# Designing a nanobody against a bacterial immunity protein

The target is an immunity protein from Gammaproteobacteria.

Target sequence: MIDFKAMIEKERVYDVVSFFAGCTKGIGYPQLDNFFVRYRFNVVSNGELSKVFDEMLRDGVVNFGNKMLVIKGPNWKEPKFVTEKKYGIS

Starting nanobody, numbered sequentially rather than by an antibody scheme: QLQLQESGPGLVKPSETLSLTCTVSGGSVDSSDYYWGWIRQPPGKGLEWIGHINFLDLTKYNPSLENRVTISVDTSKNQFSLKLSSVTAADTAVYYCARADIDVTTISEGSFDYRGQGTLVTVSS

Structure prediction before any mutation:
């Protein structure tokens, strides 16, 4: 199982969003938001998540795919913690 | 009133593929709050974890089974499934579908907070 709590608490918002966008299915923005509400509410309440996501969308790091899922954009790069297989990532 | 219901053939021939489906009612298989898994209990033995999947399609399997196991989700039917290939008599067991909280990081006896009633699958010629 993945330690989502540790990942979301310890990693940059940018890198966490990149992780979810990099999953094969992508993620719905409401589900992404709920993960941050669950584990790191302050980055939701202070507007950091919205700001970082808008920047990543503008910079082509993430995009919207079918059914408005958050997916990889053309400038997406794998986060270092994913390459290092941290938090139970295979 | 979450309910998990296993379905599939109760008898499977050796070398064939065991295929089971779990129908989820009173909840969503696509929920970001949960893992969905399969466990089994051979006659007279303890529970064995088979594997699980989450809403991102991230899977993990028991290393002793991983080369024969596939778990998948069908969100349109609110179901998830197990396929276990190349079965032998050792795969005869009661099979349960189960749910775990997304906060669970290790697999243990208490990791799954709900499971179905179970279905007996017998591997026999």
């Amino acid at each position: 199982m993945i330690d989502f709590k540790a990942m979301i608490e310890k990693e940059r918002v940018y890198d966490v969003v990149s992780f979810f966008a990099g999953c094969t299915k992508g993620i719905g923005y409401p589900q992404l938001d709920n993960f941050f509400v669950r584990y790191r509410f302050n980055v939701v309440s202070n507007g950091e998540l919205s700001k970082v996501f808008d920047e990543m969308l503008r910079d082509g790091v993430v995009n919207f795919g079918n059914k408005m899922l958050v997916i990889k954009g053309p400038n997406w790069k794998e986060p270092k913690f994913v390459t290092e297989k941290k938090y139970g990532i295979s | 009133q979450l309910q998990l219901q296993e379905s599939g053939p109760g008898l499977v021939k050796p070398s064939e593929t065991l295929s089971l489906t779990c129908t989820v009612s009173g909840g969503s298989v696509d929920s970001s709050d949960y893992y969905w898994g399969w466990i089994r209990q051979p006659p007279g033995k303890g529970l064995e974890w088979i594997g699980h999947i989450n809403f991102l399609d991230l899977t993990k399997y028991n290393p002793s089974l991983e080369n024969r196991v596939t778990i998948s989700v069908d969100t349109s039917k609110n179901q998830f499934s197990l396929k276990l290939s190349s079965v032998t008599a050792a795969d005869t067991a009661v099979y349960y579908c189960a749910r775990a909280d997304i906060d669970v990081t290790t697999i243990s006896e208490g990791s799954f907070d709900y499971r179905g009633q179970g279905t007996l699958v017998t591997v026999s010629s």

Every structure here is predicted, and every outcome comes from comparing computed interfaces, not from measurement.

## 1. S32T, L58I and T105K

Judge the mutant combining S32T, L58I and T105K: does predicted binding drop? No, it climbs. In CDR1, Thr32 rests against target Gln31 and Phe35, as serine did. CDR2 position 58 trades packing on target Cys23 for a brush with Ile2, while CDR3 position 105, formerly against target Asp3, only grazes Asp3 and Met1. Binder Asp30 loses its salt bridge to target Lys25, and binder Tyr35 its hydrogen bond to the target's Ile2 backbone.

These contacts don't explain the gain, and no single substitution can claim it. All three carry forward in the incumbent, our best design so far.

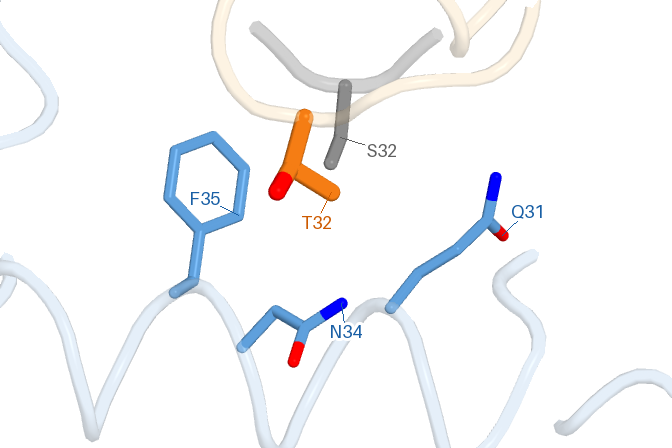
S32T beside target Gln31, Asn34 and Phe35, with the old side chain gray, the new one orange and target residues blue. Here and below, any dashes link polar atoms that lie close in one sampled model; the text goes by what most predictions agree on, which may be fewer bonds.

## 2. D101E

Following D101E, how does the binder compare with the incumbent? It is predicted to bind far worse. Asp101 in CDR3 forms a salt bridge with Arg38, on a target helix. Glutamate keeps the charge, yet the mutant cannot be placed reliably, suggesting that an extra methylene is too much here.

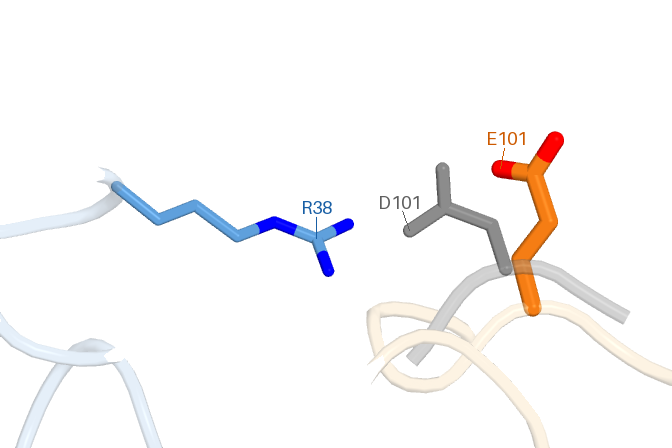
D101E with target Arg38.

## 3. D103T

If the D103T mutant were made, would it lose grip? Yes, its modelled grip loosens greatly. Asp103 in CDR3 pairs with target Arg38, and both hydrogen-bonds to and lies against target Tyr39. With threonine no dependable complex emerges, plausibly because a neutral hydroxyl cannot replace the carboxylate.

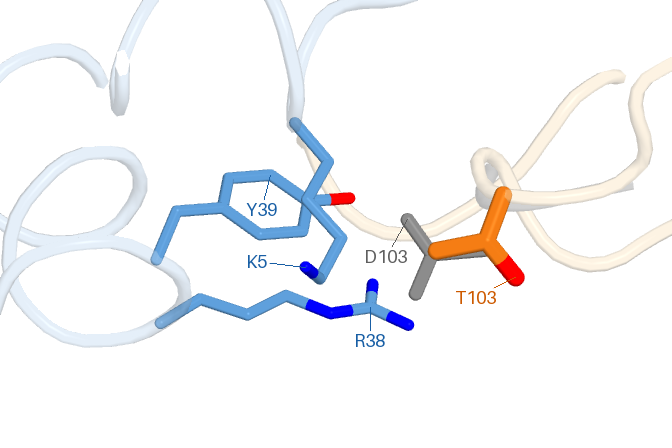
D103T with target Lys5, Arg38 and Tyr39.

## 4. K60L

What does K60L do to the computed strength of the complex? Nothing notable. Lys60 in CDR2 skims target Met1, whereas leucine settles against it, and binder Asp30 gains a hydrogen bond to target Gln31. Added contact need not mean improvement, and the incumbent stays.

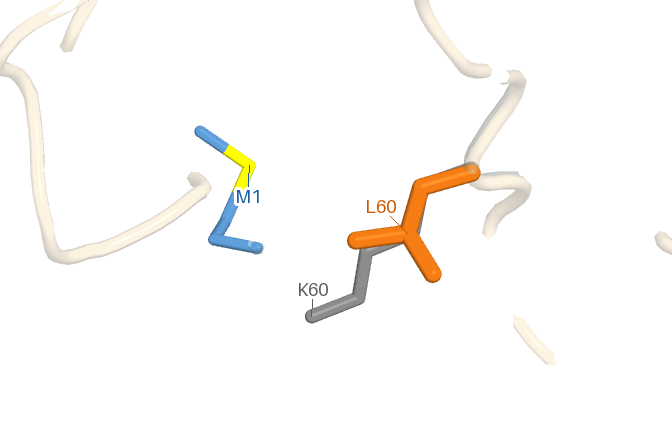
K60L with target Met1.

## 5. D101G

Tell me, does D101G affect binding? It seems to: predicted binding weakens. Glycine gives up the salt bridge to target Arg38, and binder Ile102 stops leaning on that arginine. Binder Tyr35 regains its hydrogen bond to the target's Ile2 backbone, apparently too little compensation.

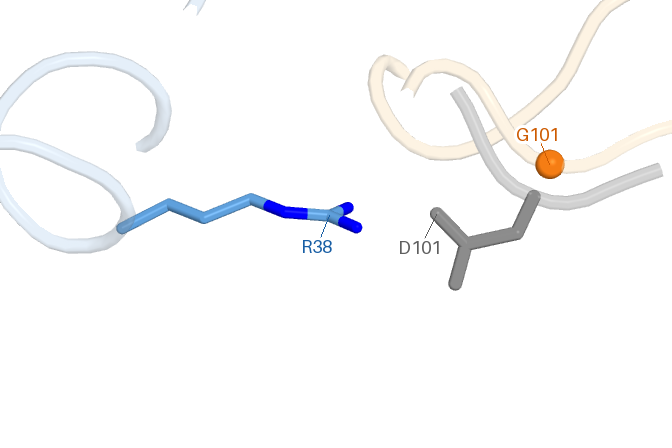
D101G with target Arg38.

## 6. V104L

Before V104L goes on an order sheet, does it hurt binding? No, it is predicted to be essentially neutral. Valine and leucine alike only graze target Met1 from CDR3, so the extra carbon seems to find nothing useful to do. Val104 stays.

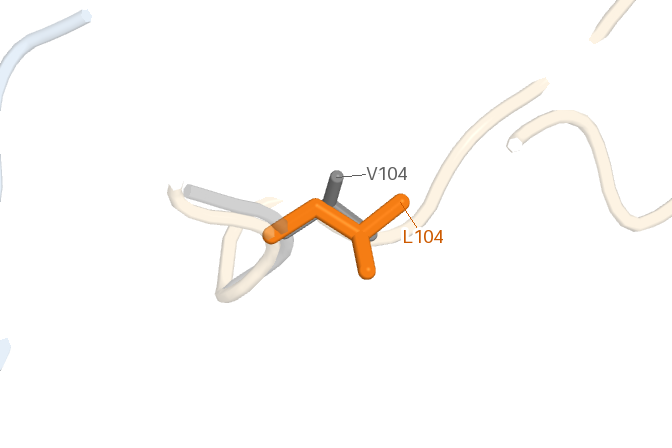
V104L, with no target residue near enough to be drawn.

## 7. Y35W, F55G and D101S

Judge Y35W, F55G and D101S together: does binding drop? Yes, the prediction falls steeply. In the incumbent, Tyr35 in CDR1 meets target Met1, and Asp101 pairs with target Arg38. Phe55 in CDR2 covers target Ile27, Gln31 and Phe35, with a backbone hydrogen bond to Lys25. The mutant has no trustworthy placement. Losing a ring, losing a charge or adding bulk could each contribute.

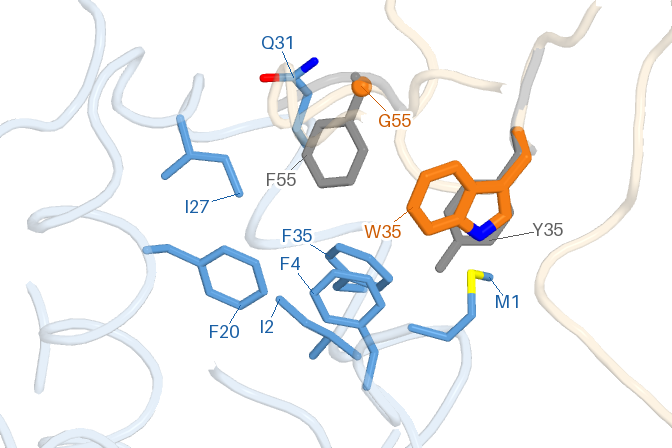
F55G and Y35W laid onto the earlier pose, with target residues including Met1, Ile27, Gln31 and Phe35.

## 8. D30L

Following D30L, how does the binder measure up to the incumbent? Its computed binding is worse. This CDR1 position keeps its backbone hydrogen bond to target Gln31 with either side chain, so the contacts leave the decline unexplained.

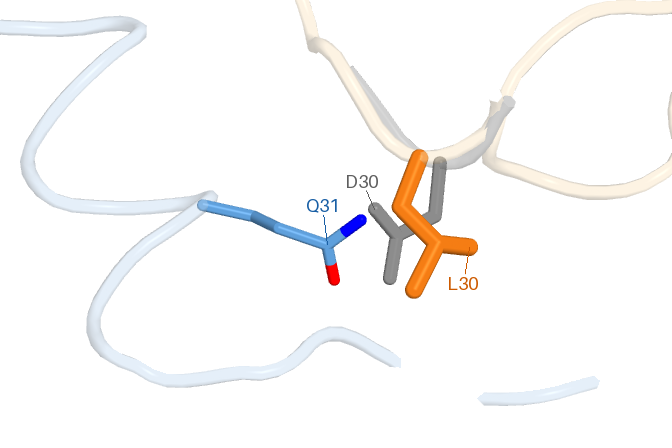
D30L with target Gln31.

## 9. I107V

Would an I107V mutant lose its hold on the target? No, its expected hold is about the same. Either side chain at this CDR3 position sits against target Met1, so the carbon removed appears dispensable. The incumbent keeps Ile107.

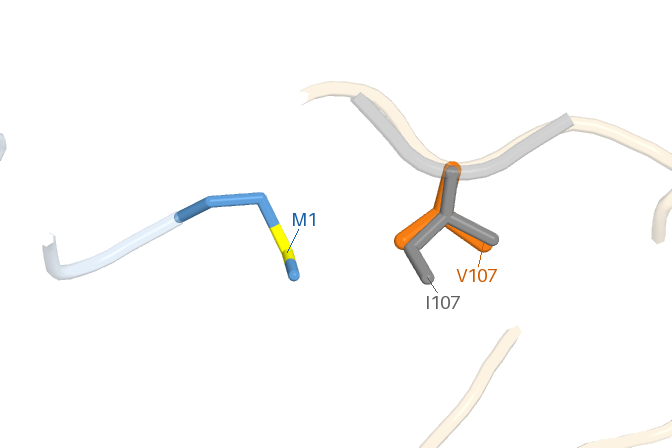
I107V with target Met1.

## 10. D30I

What does D30I do to the complex? It strengthens it in the prediction, and this mutant becomes the incumbent. Ile30 gives up the backbone hydrogen bond to target Gln31 and only brushes that residue. Elsewhere, binder Thr32 gains packing against target Asn34, and binder Ile58 against target Ile2 and Phe4. Binder Phe55 loses its backbone bond to target Lys25, and binder Leu56 leaves target Phe4.

Since leucine fares worse here, greasiness alone is an unlikely explanation. Perhaps isoleucine, branching close to the backbone, seats the loops differently.

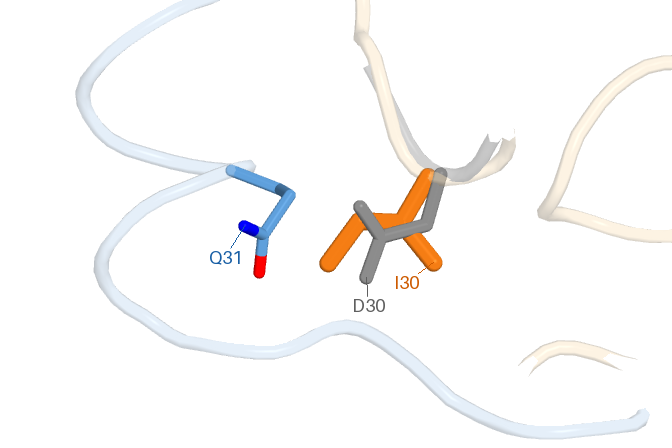
D30I with target Gln31.

## 11. D103T

With Ile30 in place, tell me whether D103T affects binding. It appears to: modelled binding weakens severely. Threonine makes only glancing contact with target Arg38 and Tyr39, without aspartate's salt bridge, hydrogen bond or close packing. The carboxylate seems to matter in both backgrounds.

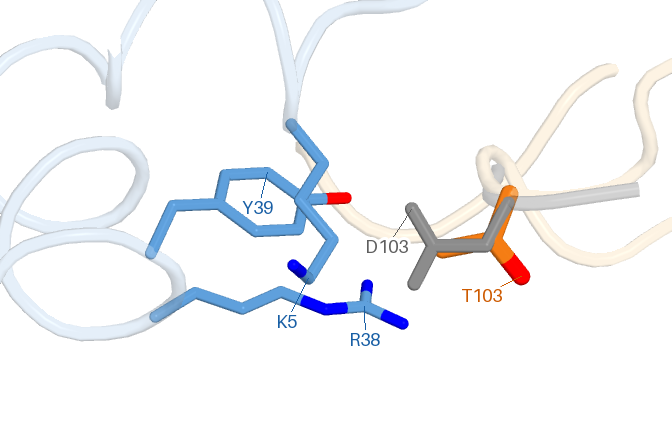
D103T with target Lys5, Arg38 and Tyr39.

## 12. H52Q, I58W and D101T

Before anyone orders H52Q, I58W and D101T together, do they hurt? Yes, predicted binding suffers badly. The incumbent's CDR2 sets His52 against target Met1 and Ile58 against target Ile2 and Phe4, while its Asp101 bridges to target Arg38. No convincing arrangement is found for the mutant. Earlier results make the loss of Asp101 a suspect, but the substitutions are not separated.

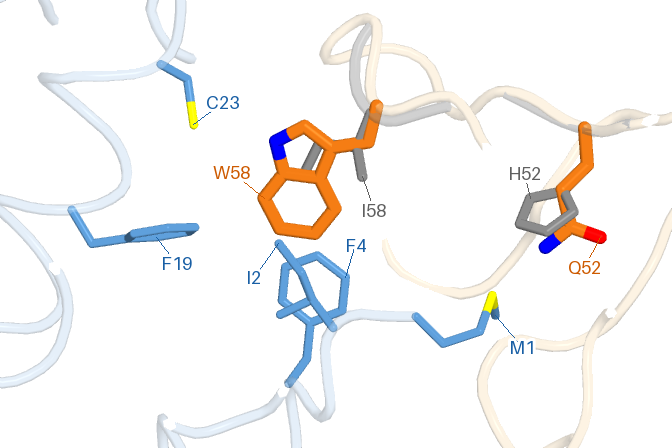
I58W and H52Q laid onto the earlier pose, with target Met1, Ile2, Phe4, Phe19 and Cys23.

## 13. K60D

Judge K60D: does binding fall? No, it rises in the prediction, and Asp60 joins the incumbent. Lysine by now rests against target Met1, and aspartate does too, so the contacts offer no explanation. Leucine made little difference earlier, which hints that gaining a negative charge matters more than shedding a positive one.

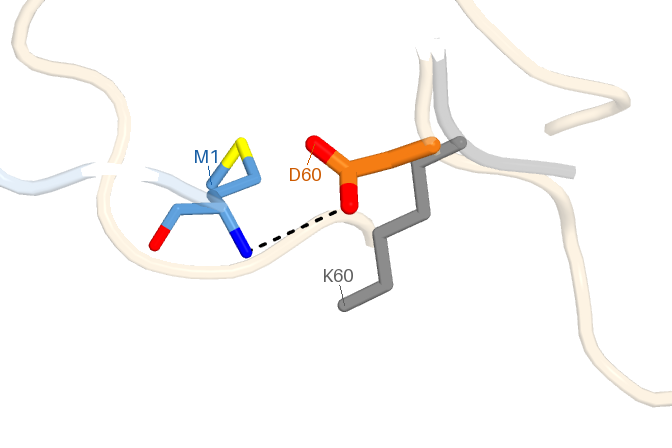
K60D with target Met1.

## 14. D57T

After D57T, where does the binder stand against the incumbent? Its predicted binding is far worse. Asp57 in CDR2 lies against Lys25, in a target loop, and forms a salt bridge with it. The mutant's position on the target is uncertain, probably because threonine cannot supply that charge pairing.

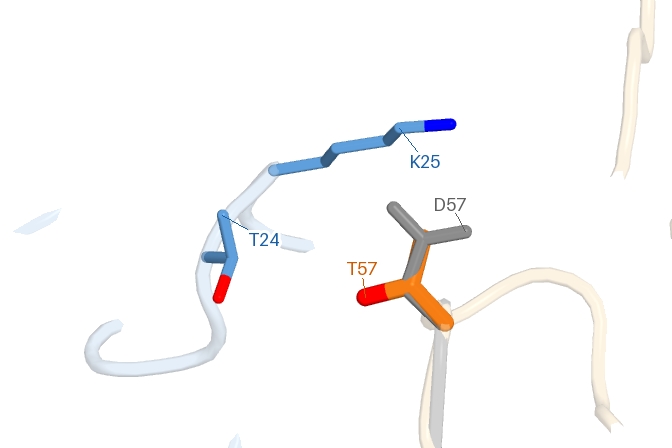
D57T laid onto the earlier pose, with target Thr24 and Lys25.

## 15. I102E, K105M and I107M

If I102E, K105M and I107M were made together in CDR3, would the grip slacken? Yes, the computed grip loosens drastically. Binder Ile102 nestles against target Phe4 and Arg38, whereas Lys105 only skims target Met1 and Asp3, and Ile107 target Met1. The mutant yields no reliable complex. Placing a charge beside the target's Phe4 ring may be costly, though I102E is never tested alone.

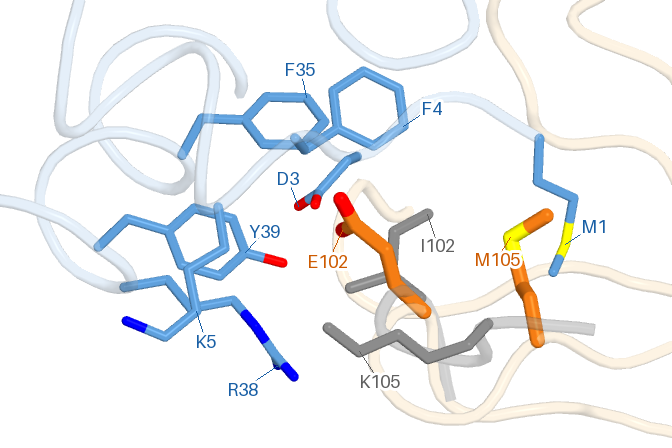
I102E and K105M laid onto the earlier pose, with target residues including Met1, Asp3, Phe4 and Arg38.

## 16. I30D

What does I30D do to the strength of the complex? It weakens the modelled complex greatly. Binder Ile30 now packs against target Gln31, and aspartate exchanges that for the old backbone hydrogen bond. Binder Leu56 returns to target Phe4 but leaves Phe35, while binder Thr32 and Ile58 lose their packing on target Asn34 and Phe4, respectively. This supports the idea that Ile30 influences how both CDR1 and CDR2 sit, and it stays.

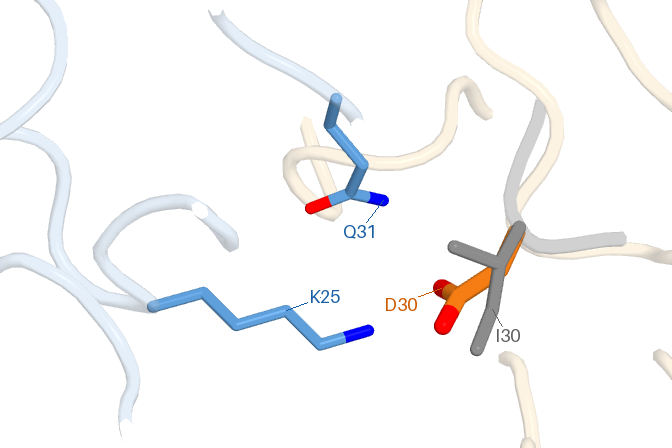
I30D with target Lys25 and Gln31.

## What does this target want from a binder?

The best design carries D30I, S32T, L58I, K60D and T105K. Its interface is confidently modelled, and it is predicted to bind far better than the starting nanobody.

Final sequence: QLQLQESGPGLVKPSETLSLTCTVSGGSVISTDYYWGWIRQPPGKGLEWIGHINFLDITDYNPSLENRVTISVDTSKNQFSLKLSSVTAADTAVYYCARADIDVKTISEGSFDYRGQGTLVTVSS

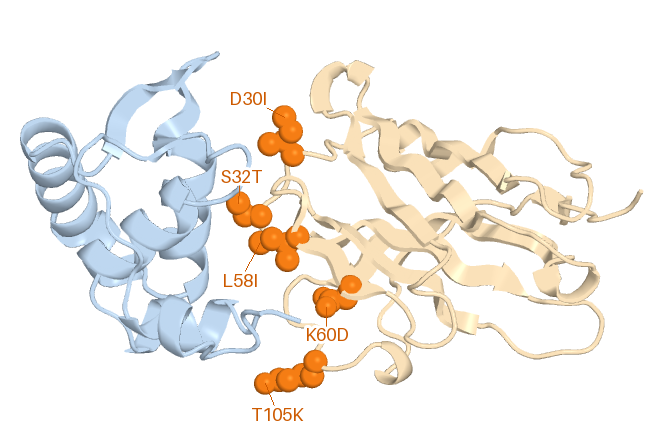
The whole final complex, with the target pale blue, the binder pale orange and side chains that differ from the start as orange spheres.

The predictions favor aspartates facing the target's positive charges. Binder Asp33, Asp101 and Asp103 gather around target Arg38, with Asp103 also engaging target Tyr39, and binder Asp57 pairs with target Lys25. Single substitutions support Asp57, Asp101 and Asp103, while Asp33 is untested.

They also favor isoleucine at binder position 30, against target Gln31, and aspartate at 60, beside target Met1. Binder Thr32, Phe55, Leu56, Ile58 and Ile102 cover a largely nonpolar surface that includes target Ile2, Phe4, Phe20, Ile27 and Phe35, and binder His52 meets target Met1. That packing looks worth keeping, though no mutant isolates these residues.

The predictions argue against removing the charge at binder positions 57, 101 or 103, lengthening Asp101, or putting leucine or aspartate at 30. Conservative hydrophobic swaps at 104 and 107 appear tolerated but offer no expected gain.